The target was a CsbD family protein from Alphaproteobacteria, or possibly one domain of it.

Target sequence: MDKEHLKGAADKASGAVKDAVGKATGNDKLRVEGAIDKAKGEVHEKIGDAKDAVKKADVDAQRDREADRT

Starting nanobody, numbered sequentially along the chain: QVQLVESGGGSVQAGGSLRLSCAASGQISSNWILGWFRQAPGKEREGVAALLSSYGVTYYADSVKGRFTVSLDNAKNTVYLQMNSLKPEDTALYYCAAIEMSYTGGTWIREPDYWGQGTQVTVSA

The predicted pose of the binder on its target:
Amino acid sequence: MDKEHLKGAADKASGAVKDAVGKATGNDKLRVEGAIDKAKGEVHEKIGDAKDAVKKADVDAQRDREADRT
Amino acid sequence: QVQLVESGGGSVQAGGSLRLSCAASGQISSNWILGWFRQAPGKEREGVAALLSSYGVTYYADSVKGRFTVSLDNAKNTVYLQMNSLKPEDTALYYCAAIEMSYTGGTWIREPDYWGQGTQVTVSA
């Protein structure tokens, strides 16, 4: 499992923790932070999925772009 | 059914340390959120620290970051709160809670939260 998928799971779990704590205390600000963390986790999962699917082609494209700068 | 019993509260001078324990009776899951809350007289109850053990995720209020550490001993079904560098503003009644959660399938469990009776922490200047 790559590092982006681990970050995704951790951020979703952080979001769940903050939402639960916010619910238990009536802290709407903390529930908003939880929603943000959940969204970050979803983004990291998408980044990890994209990296898995396009690693070779994307690396080659980046190399070509970097070479063109010289 | 889960019952939570807090211990380890007491009086301490500022700069001191205390370790709170929360023993759980009954079966708890590593997918539950286990946490510490506090309420000082005249203030709203606030979350202090929480742990979702299955993902190694912790939460700390900004006011306690770097000073407090939450941990779980699965073998003893006991949640700890290590409180270092205590300040008078940490004085409060501290509660342990277990919050039943489902992380899989996009379904959240709406089970009742379980709360302890609280343990007093008093930090004198």
């Amino acid at each position: 499992m790559d590092k982006e998928h681990l970050k995704g799971a951790a951020d979703k779990a952080s979001g769940a923790v903050k939402d639960a704590v916010g619910k238990a205390t009536g802290n709407d600000k903390l529930r908003v932070e939880g929603a943000i963390d959940k969204a970050k986790g979803e983004v990291h999962e998408k980044i990890g999925d994209a990296k898995d699917a396009v690693k070779k082609a994307d690396v080659d494209a980046q190399r070509d772009r970097e070479a063109d700068r010289t | 059914q889960v019952q939570l019993v807090e211990s380890g509260g007491g009086s301490v001078q500022a700069g001191g340390s205390l370790r709170l324990s929360c023993a759980a009776s009954g079966q708890i899951s590593s997918n539950w959120i286990l946490g510490w809350f506090r309420q000082a007289p005249g203030k709203e109850r606030e979350g202090v620290a929480a742990l979702l053990s299955s993902y190694g995720v912790t939460y700390y209020a900004d006011s306690v970051k770097g000073r407090f550490t939450v941990s779980l001993d699965n073998a003893k079904n006991t949640v700890y709160l290590q409180m270092n560098s205590l300040k008078p503003e940490d004085t409060a009644l501290y509660y342990c809670a277990a919050i039943e959660m489902s992380y899989t399938g996009g379904t959240w469990i709406r089970e009742p939260d379980y709360w302890g009776q609280g343990t007093q922490v008093t930090v004198s200047a």

All structures and binding outcomes described here came from computation, and none was measured.

With Met101Phe, the binder ended up with worse predicted binding than its parent, the starting design. Met101, in CDR3, had only grazed the target's Ala16, and the variant could not be placed on the target with confidence. A rigid ring may have been harder to accommodate there than a flexible methionine.

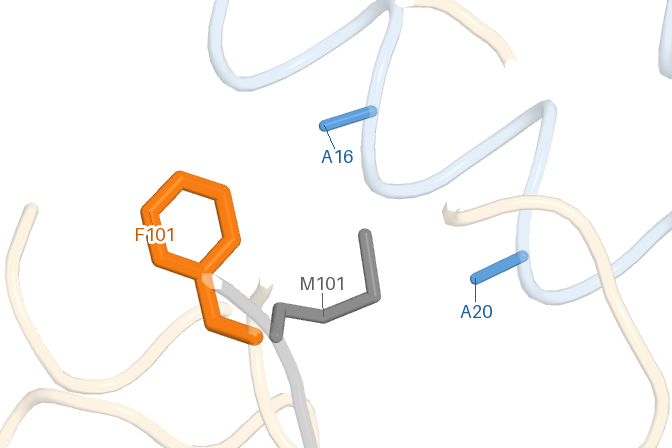
Met101Phe overlaid on the parent's pose, with the old side chain in gray, the new one in orange and target residues Ala16 and Ala20 in blue. The close-ups each come from a single predicted structure, whose polar contacts are dashed; only those that persist from model to model count as bonds in the text.

The Val57Tyr variant's predicted binding underperformed the parent's. Val57, in CDR2, had rested against the target's helical residues Ala13 and Ser14, whereas the tyrosine variant had no reliable pose. Such small residues let a partner come close to the helix, probably leaving too little room for a large ring.

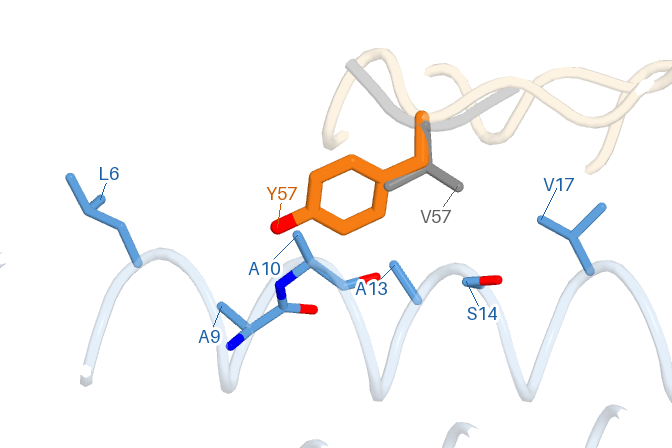
Val57Tyr overlaid on the parent's pose, near target residues Ala10, Ala13, Ser14 and Val17.

With Leu34Phe, Ser53Gly and Ile99Ser together, the binder was predicted to hold the target more loosely, and its placement became uncertain. Leu34 in CDR1 and Ser53 in CDR2 had made no lasting target contact, while Ile99 in CDR3 had packed against the target's Ala20. Losing that nonpolar contact was a plausible cost, but the three mutations could not be separated.

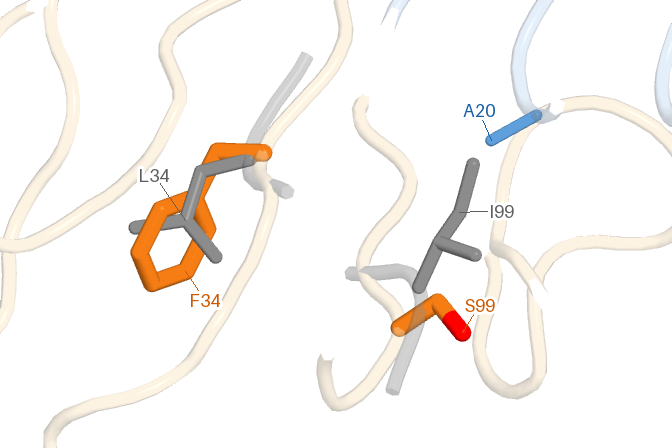
Ile99Ser and Leu34Phe overlaid on the parent's pose, with target residue Ala20.

As for Pro112Ala, the binder ended up with far better predicted binding, and this variant became the parent. Neither proline nor alanine at this CDR3 position touched the target consistently, so direct contacts did not explain the gain. Proline restricts the backbone, and removing it may have let the loop settle more favorably.

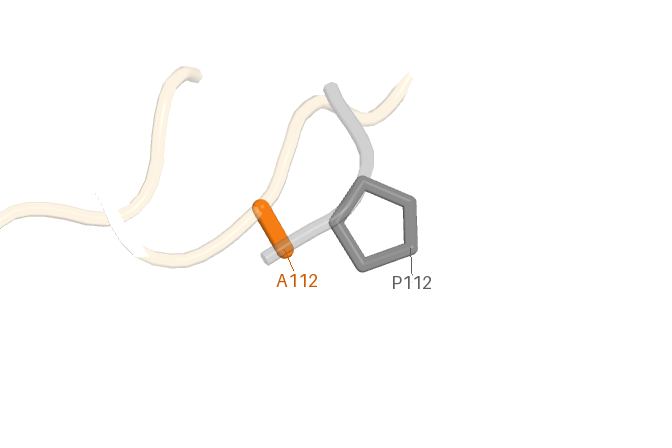
Pro112Ala, with no target residue close enough to be drawn.

The Ile33Val variant's predicted binding paralleled the parent's, and isoleucine was kept. Both side chains packed from CDR1 against the target's Val17. Valine is likewise nonpolar and branched next to the backbone, and the extra carbon of isoleucine apparently added little.

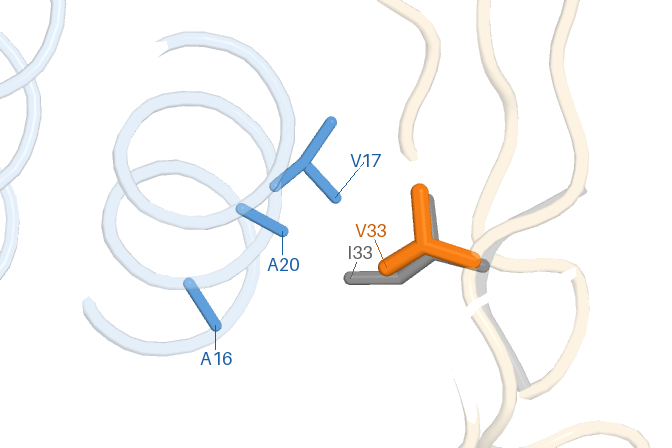
Ile33Val beside target residues Ala16, Val17 and Ala20.

Combining Ile99Ser, Met101Phe and Arg110Val gave a binder predicted to bind much more loosely. In the parent's CDR3, Ile99 had met the target's Ala20, Met101 had brushed Ala16, and Arg110 had lain against Lys23 despite their shared positive charge. No dependable pose remained. Any relief of that repulsion was hidden, because the accompanying mutations included Met101Phe, which had already been unfavorable alone.

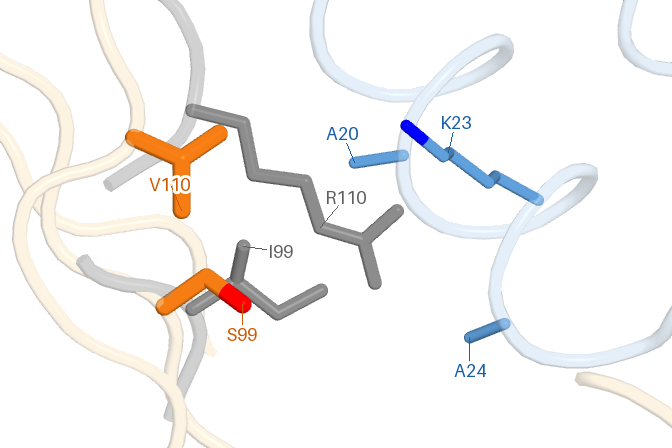
Arg110Val and Ile99Ser overlaid on the parent's pose, with target residues Ala20, Lys23 and Ala24.

Leu52Ile left the binder with far worse predicted binding. Leu52, in CDR2, had packed against the target's Val17, but with isoleucine no convincing complex emerged. The two residues are isomers of similar hydrophobicity, which pointed to shape: a branch next to the backbone may not have fitted here.

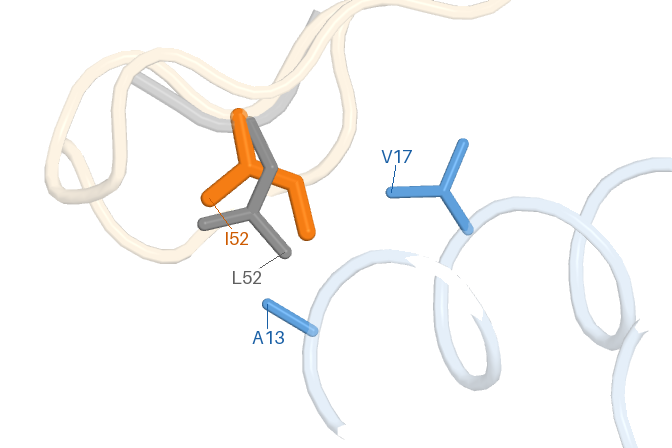
Leu52Ile overlaid on the parent's pose, beside target residues Ala13 and Val17.

The Tyr59Asp variant fell far short of the parent in predicted binding. The ring of Tyr59, in CDR2, had covered the target's Val21 and Leu30, and the variant lacked a reliable pose. Aspartate is short and charged, so it probably could neither reach across this greasy patch nor be buried against it cheaply.

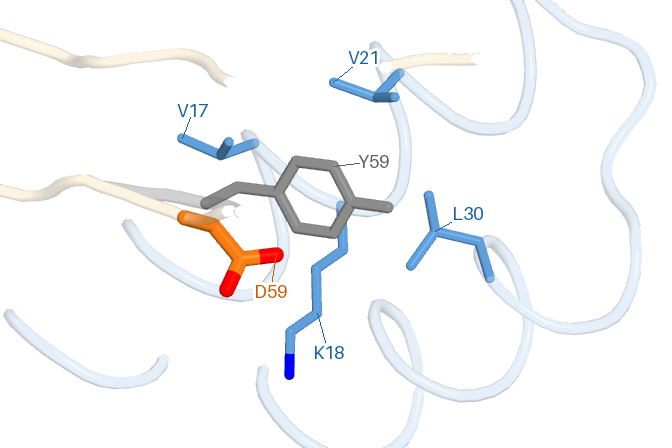
Tyr59Asp overlaid on the parent's pose, with target residues Val17, Lys18, Val21 and Leu30.

With Ile33Phe, Tyr59Phe and Tyr103Gly, the binder was expected to hold the target much more loosely, and it could not be positioned confidently. Ile33 had contacted the target's Val17, Tyr59 had covered Val21 and Leu30, and Tyr103 in CDR3 had only skimmed Lys12. Added bulk, a missing hydroxyl or a floppier loop could each have contributed.

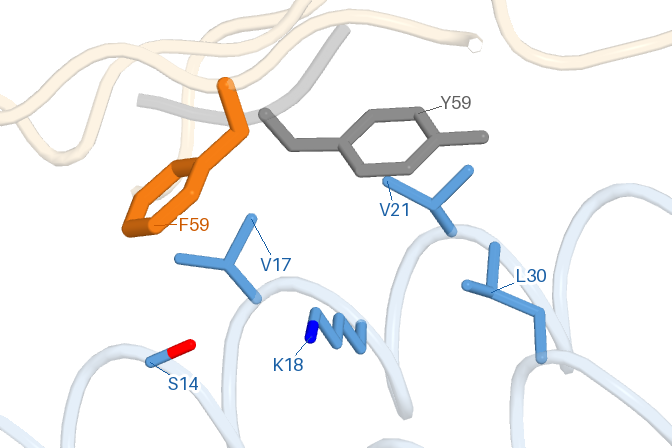
Tyr59Phe from this triple variant overlaid on the parent's pose, near target residues Val17, Val21 and Leu30.

As for Ile33Gln, the binder ended up far worse in predicted binding. The isoleucine had lain against the target's Val17, while glutamine gave no trustworthy pose. An amide needs hydrogen-bond partners, which a valine side chain cannot supply. Since Ile33Val had been tolerated, the position seemed to need compact, nonpolar character more than an exact length.

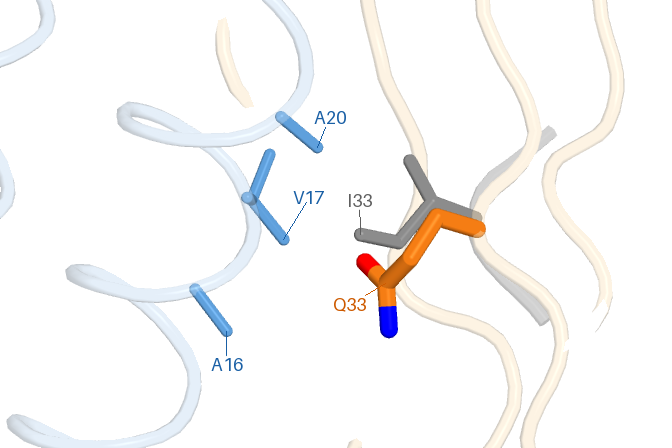
Ile33Gln overlaid on the parent's pose, with target residues Ala16, Val17 and Ala20.

The Tyr55Phe variant matched the parent in predicted binding and was not carried forward. Either ring packed from CDR2 against the target's Ala9 and Ala13, suggesting that the hydroxyl was dispensable. Elsewhere, the binder's Arg110 gained a hydrogen bond to the backbone of the target's Ala20, without evident benefit.

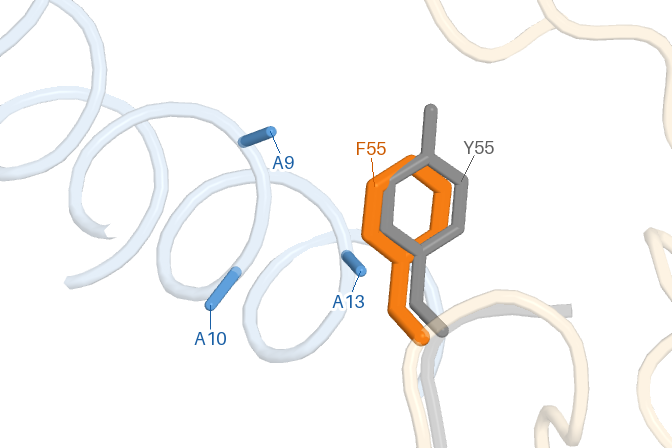
Tyr55Phe against target residues Ala9, Ala10 and Ala13.

Ile99Asn made the binder's modelled hold on the target much looser. Isoleucine had packed against the target's Ala20, and with asparagine the binding pose was in doubt. This single mutation suggested that a polar group was a poor partner for the alanine's methyl, in keeping with both earlier variants containing Ile99Ser.

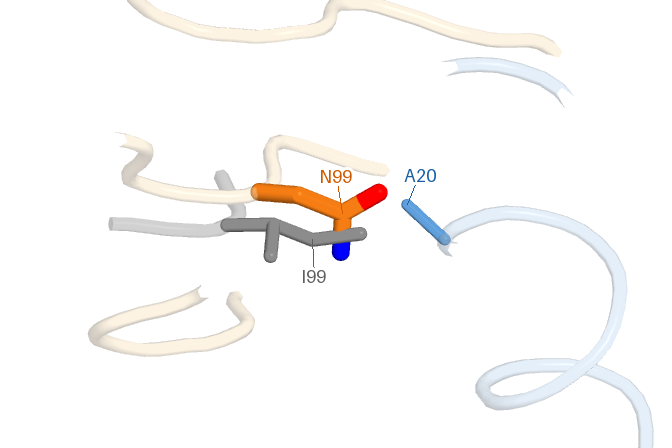
Ile99Asn beside target residue Ala20.

With Tyr59Phe alone, the binder ended up with far worse predicted binding. Phenylalanine retained the ring that had lain on the target's Val21 and Leu30, yet no reliable pose was found. Those nonpolar contacts did not explain the loss. With aspartate also unfavorable, the position appeared to need both ring and hydroxyl, and this mutation could by itself have accounted for the decline of the triple variant that contained it.

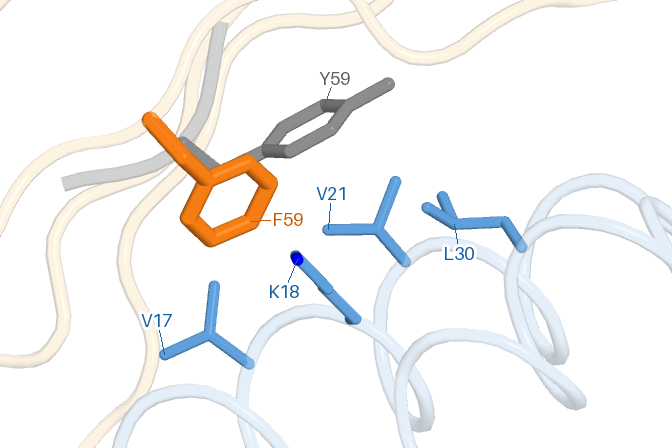
Tyr59Phe overlaid on the parent's pose, with target residues Val17, Lys18, Val21 and Leu30.

The Gly106Ala variant ran level with the parent in predicted binding, so glycine stayed. This CDR3 residue formed a hydrogen bond to the target's Lys12 through its backbone, both before and after. A backbone contact needs no particular side chain, and the added methyl apparently did not disturb it.

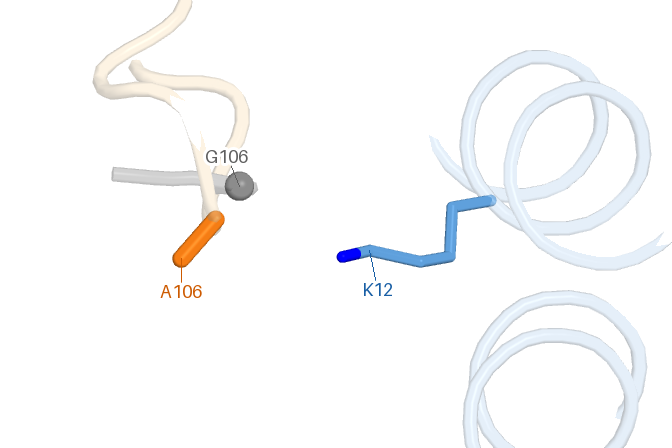
Gly106Ala beside target residue Lys12.

With Val57Ser, the binder was predicted to bind much more loosely. In this parent, Val57 had nestled against the target's Ala13, Ser14 and Val17, whereas the serine variant had no clear placement. Serine is smaller and polar, and presumably filled that space poorly. Taken with Val57Tyr, this implied a need for a modestly sized hydrophobic residue.

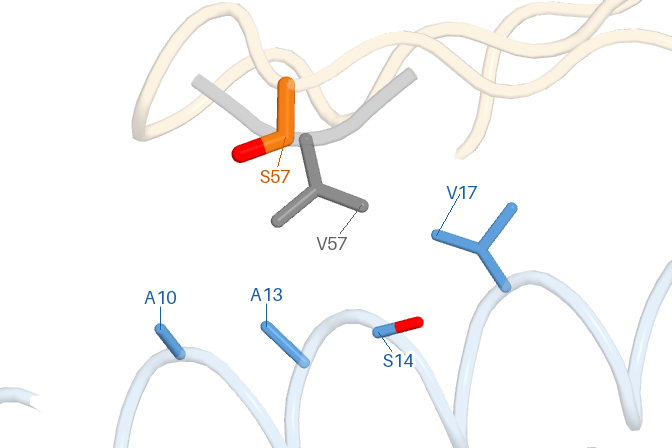
Val57Ser overlaid on the parent's pose, with target residues Ala10, Ala13, Ser14 and Val17.

As for Ser30Asp, Leu52Met and Trp108Tyr together, the binder ended up with better predicted binding, and all three passed into the new parent. Position 30, in CDR1, made no steady target contact either way. Met52 kept leucine's contact with the target's Val17 and also reached Ala13, perhaps because an unbranched chain could adapt where isoleucine could not. In CDR3, Tyr108 retained tryptophan's packing on the target's Ala13 and Ala16 and added Lys12. The binder's Tyr55 meanwhile traded the target's Ala13 for Ala10. This comparison could not credit any one mutation.

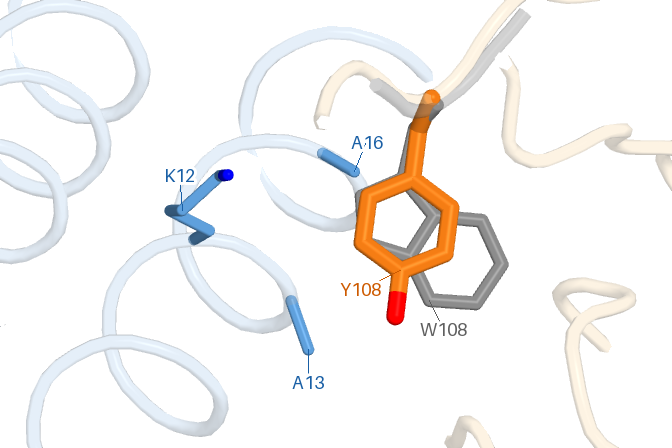
Trp108Tyr against target residues Lys12, Ala13 and Ala16.

The variant with Ala50Trp, Tyr108Phe and Arg110Ile badly underperformed the parent in predicted binding and had no dependable pose. Ala50, in CDR2, had lightly touched the target's Val17 and Val21, so tryptophan may have crowded the interface. However, the variant also removed the hydroxyl from Tyr108, which had packed on the target's Lys12, Ala13 and Ala16, and replaced Arg110 beside the target's Lys23. The cause remained unresolved.

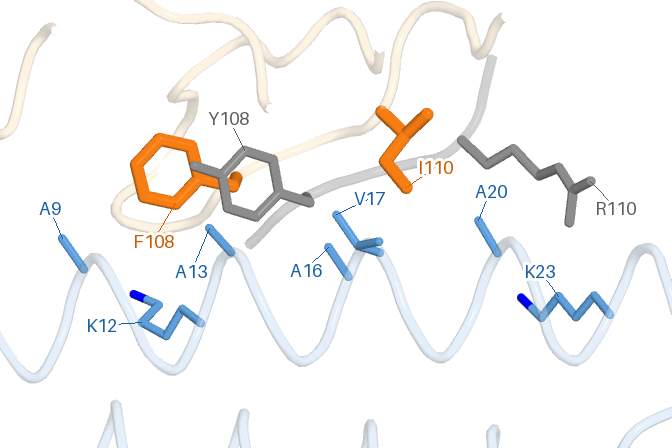
Tyr108Phe and Arg110Ile, with target residues including Lys12, Ala13, Ala16 and Lys23.

With Val57Leu, Ile99Gly and Tyr108Pro, the modelled grip on the target was much looser and the pose uncertain. Val57 had fitted against the target's Ala13, Ser14 and Val17, Ile99 against Ala20, and Tyr108 against Lys12, Ala13 and Ala16. Leucine added bulk, glycine removed a side chain, and proline replaced an aromatic ring while constraining the backbone. Any of these could have been costly.

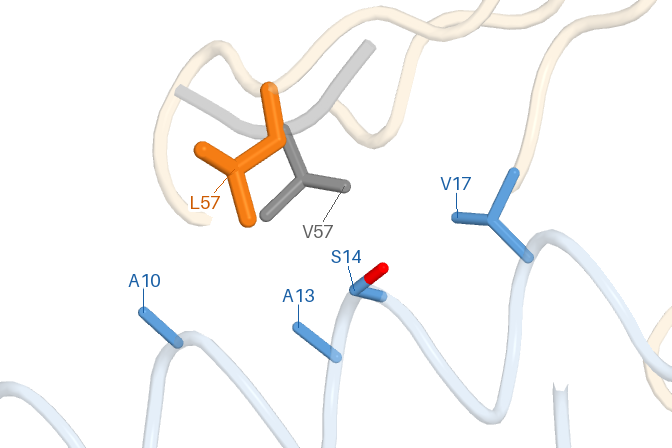
Val57Leu overlaid on the parent's pose, with target residues Ala10, Ala13, Ser14 and Val17.

The reversion Tyr108Trp left the binder with far worse predicted binding. Tryptophan still packed on the target's Lys12 and Ala16 but lost tyrosine's contact with Ala13, which the binder's Tyr55 regained. This isolated position 108 and showed that tyrosine was favored when Asp30 and Met52 were present. The smaller ring may have fitted better alongside the methionine, though the modest shift in contacts did not fully explain so large a drop.

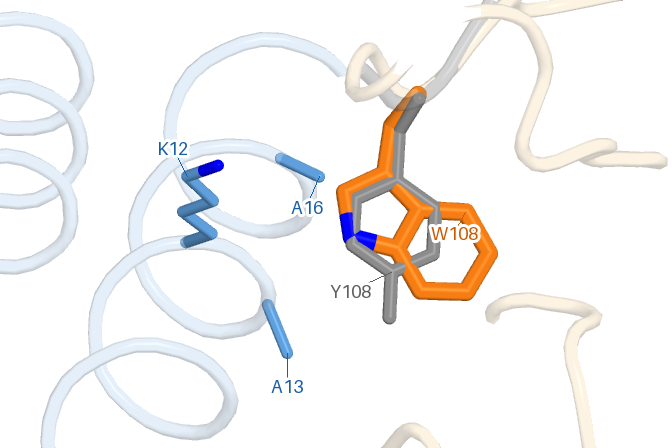
Tyr108Trp against target residues Lys12, Ala13 and Ala16.

The best design overall therefore carried Ser30Asp, Leu52Met, Trp108Tyr and Pro112Ala. Its predicted binding was far better than that of the starting nanobody, and its interface was modelled with moderate confidence.

Final sequence: QVQLVESGGGSVQAGGSLRLSCAASGQISDNWILGWFRQAPGKEREGVAALMSSYGVTYYADSVKGRFTVSLDNAKNTVYLQMNSLKPEDTALYYCAAIEMSYTGGTYIREADYWGQGTQVTVSA

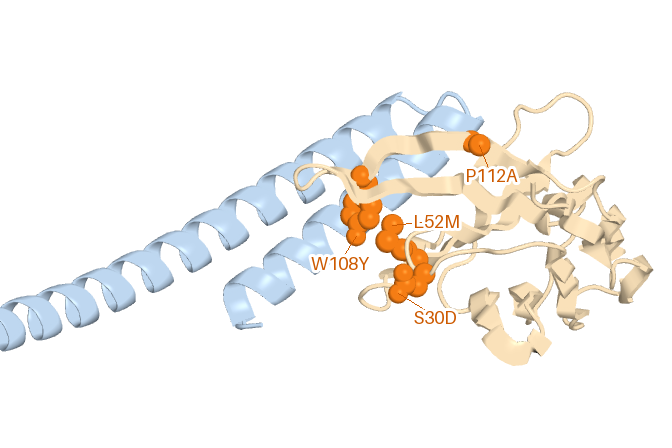
The final complex, with the target in pale blue, the binder in pale orange and the side chains that differ from the start as orange spheres.

The predictions favored closely fitted, mostly nonpolar side chains along the target's alanine- and valine-rich helical surface. Around the target's Ala13 and Val17, the binder did best with isoleucine or valine at 33, valine at 57 and, as part of a combined change, methionine at 52. Ile99 covered the target's Ala20. Aromatic rings supplied much of the rest: tyrosine or phenylalanine at 55 near the target's Ala9, tyrosine specifically at 59 over Val21 and Leu30, and tyrosine at 108 against Lys12, Ala13 and Ala16. Framework residues Phe37 and Trp115, never varied, met the target around Ala24. At the polar edge, the binder's Tyr103 and the backbone of Gly106 formed hydrogen bonds to the target's Lys12. Alanine was strongly preferred to proline at 112, despite making no steady contact.

The predictions disfavored small or amide-bearing polar replacements at the binder's packing positions, namely glutamine at 33, serine at 57, aspartate at 59 and asparagine at 99, as well as added rings at 57 and 101. Arg110 remained beside the target's like-charged Lys23, but it was never replaced alone, so its value stayed open. Even the conservative-looking Leu52Ile, Tyr59Phe and Tyr108Trp were predicted to be very costly, suggesting that this target asked for exact shape and chemistry as well as hydrophobicity.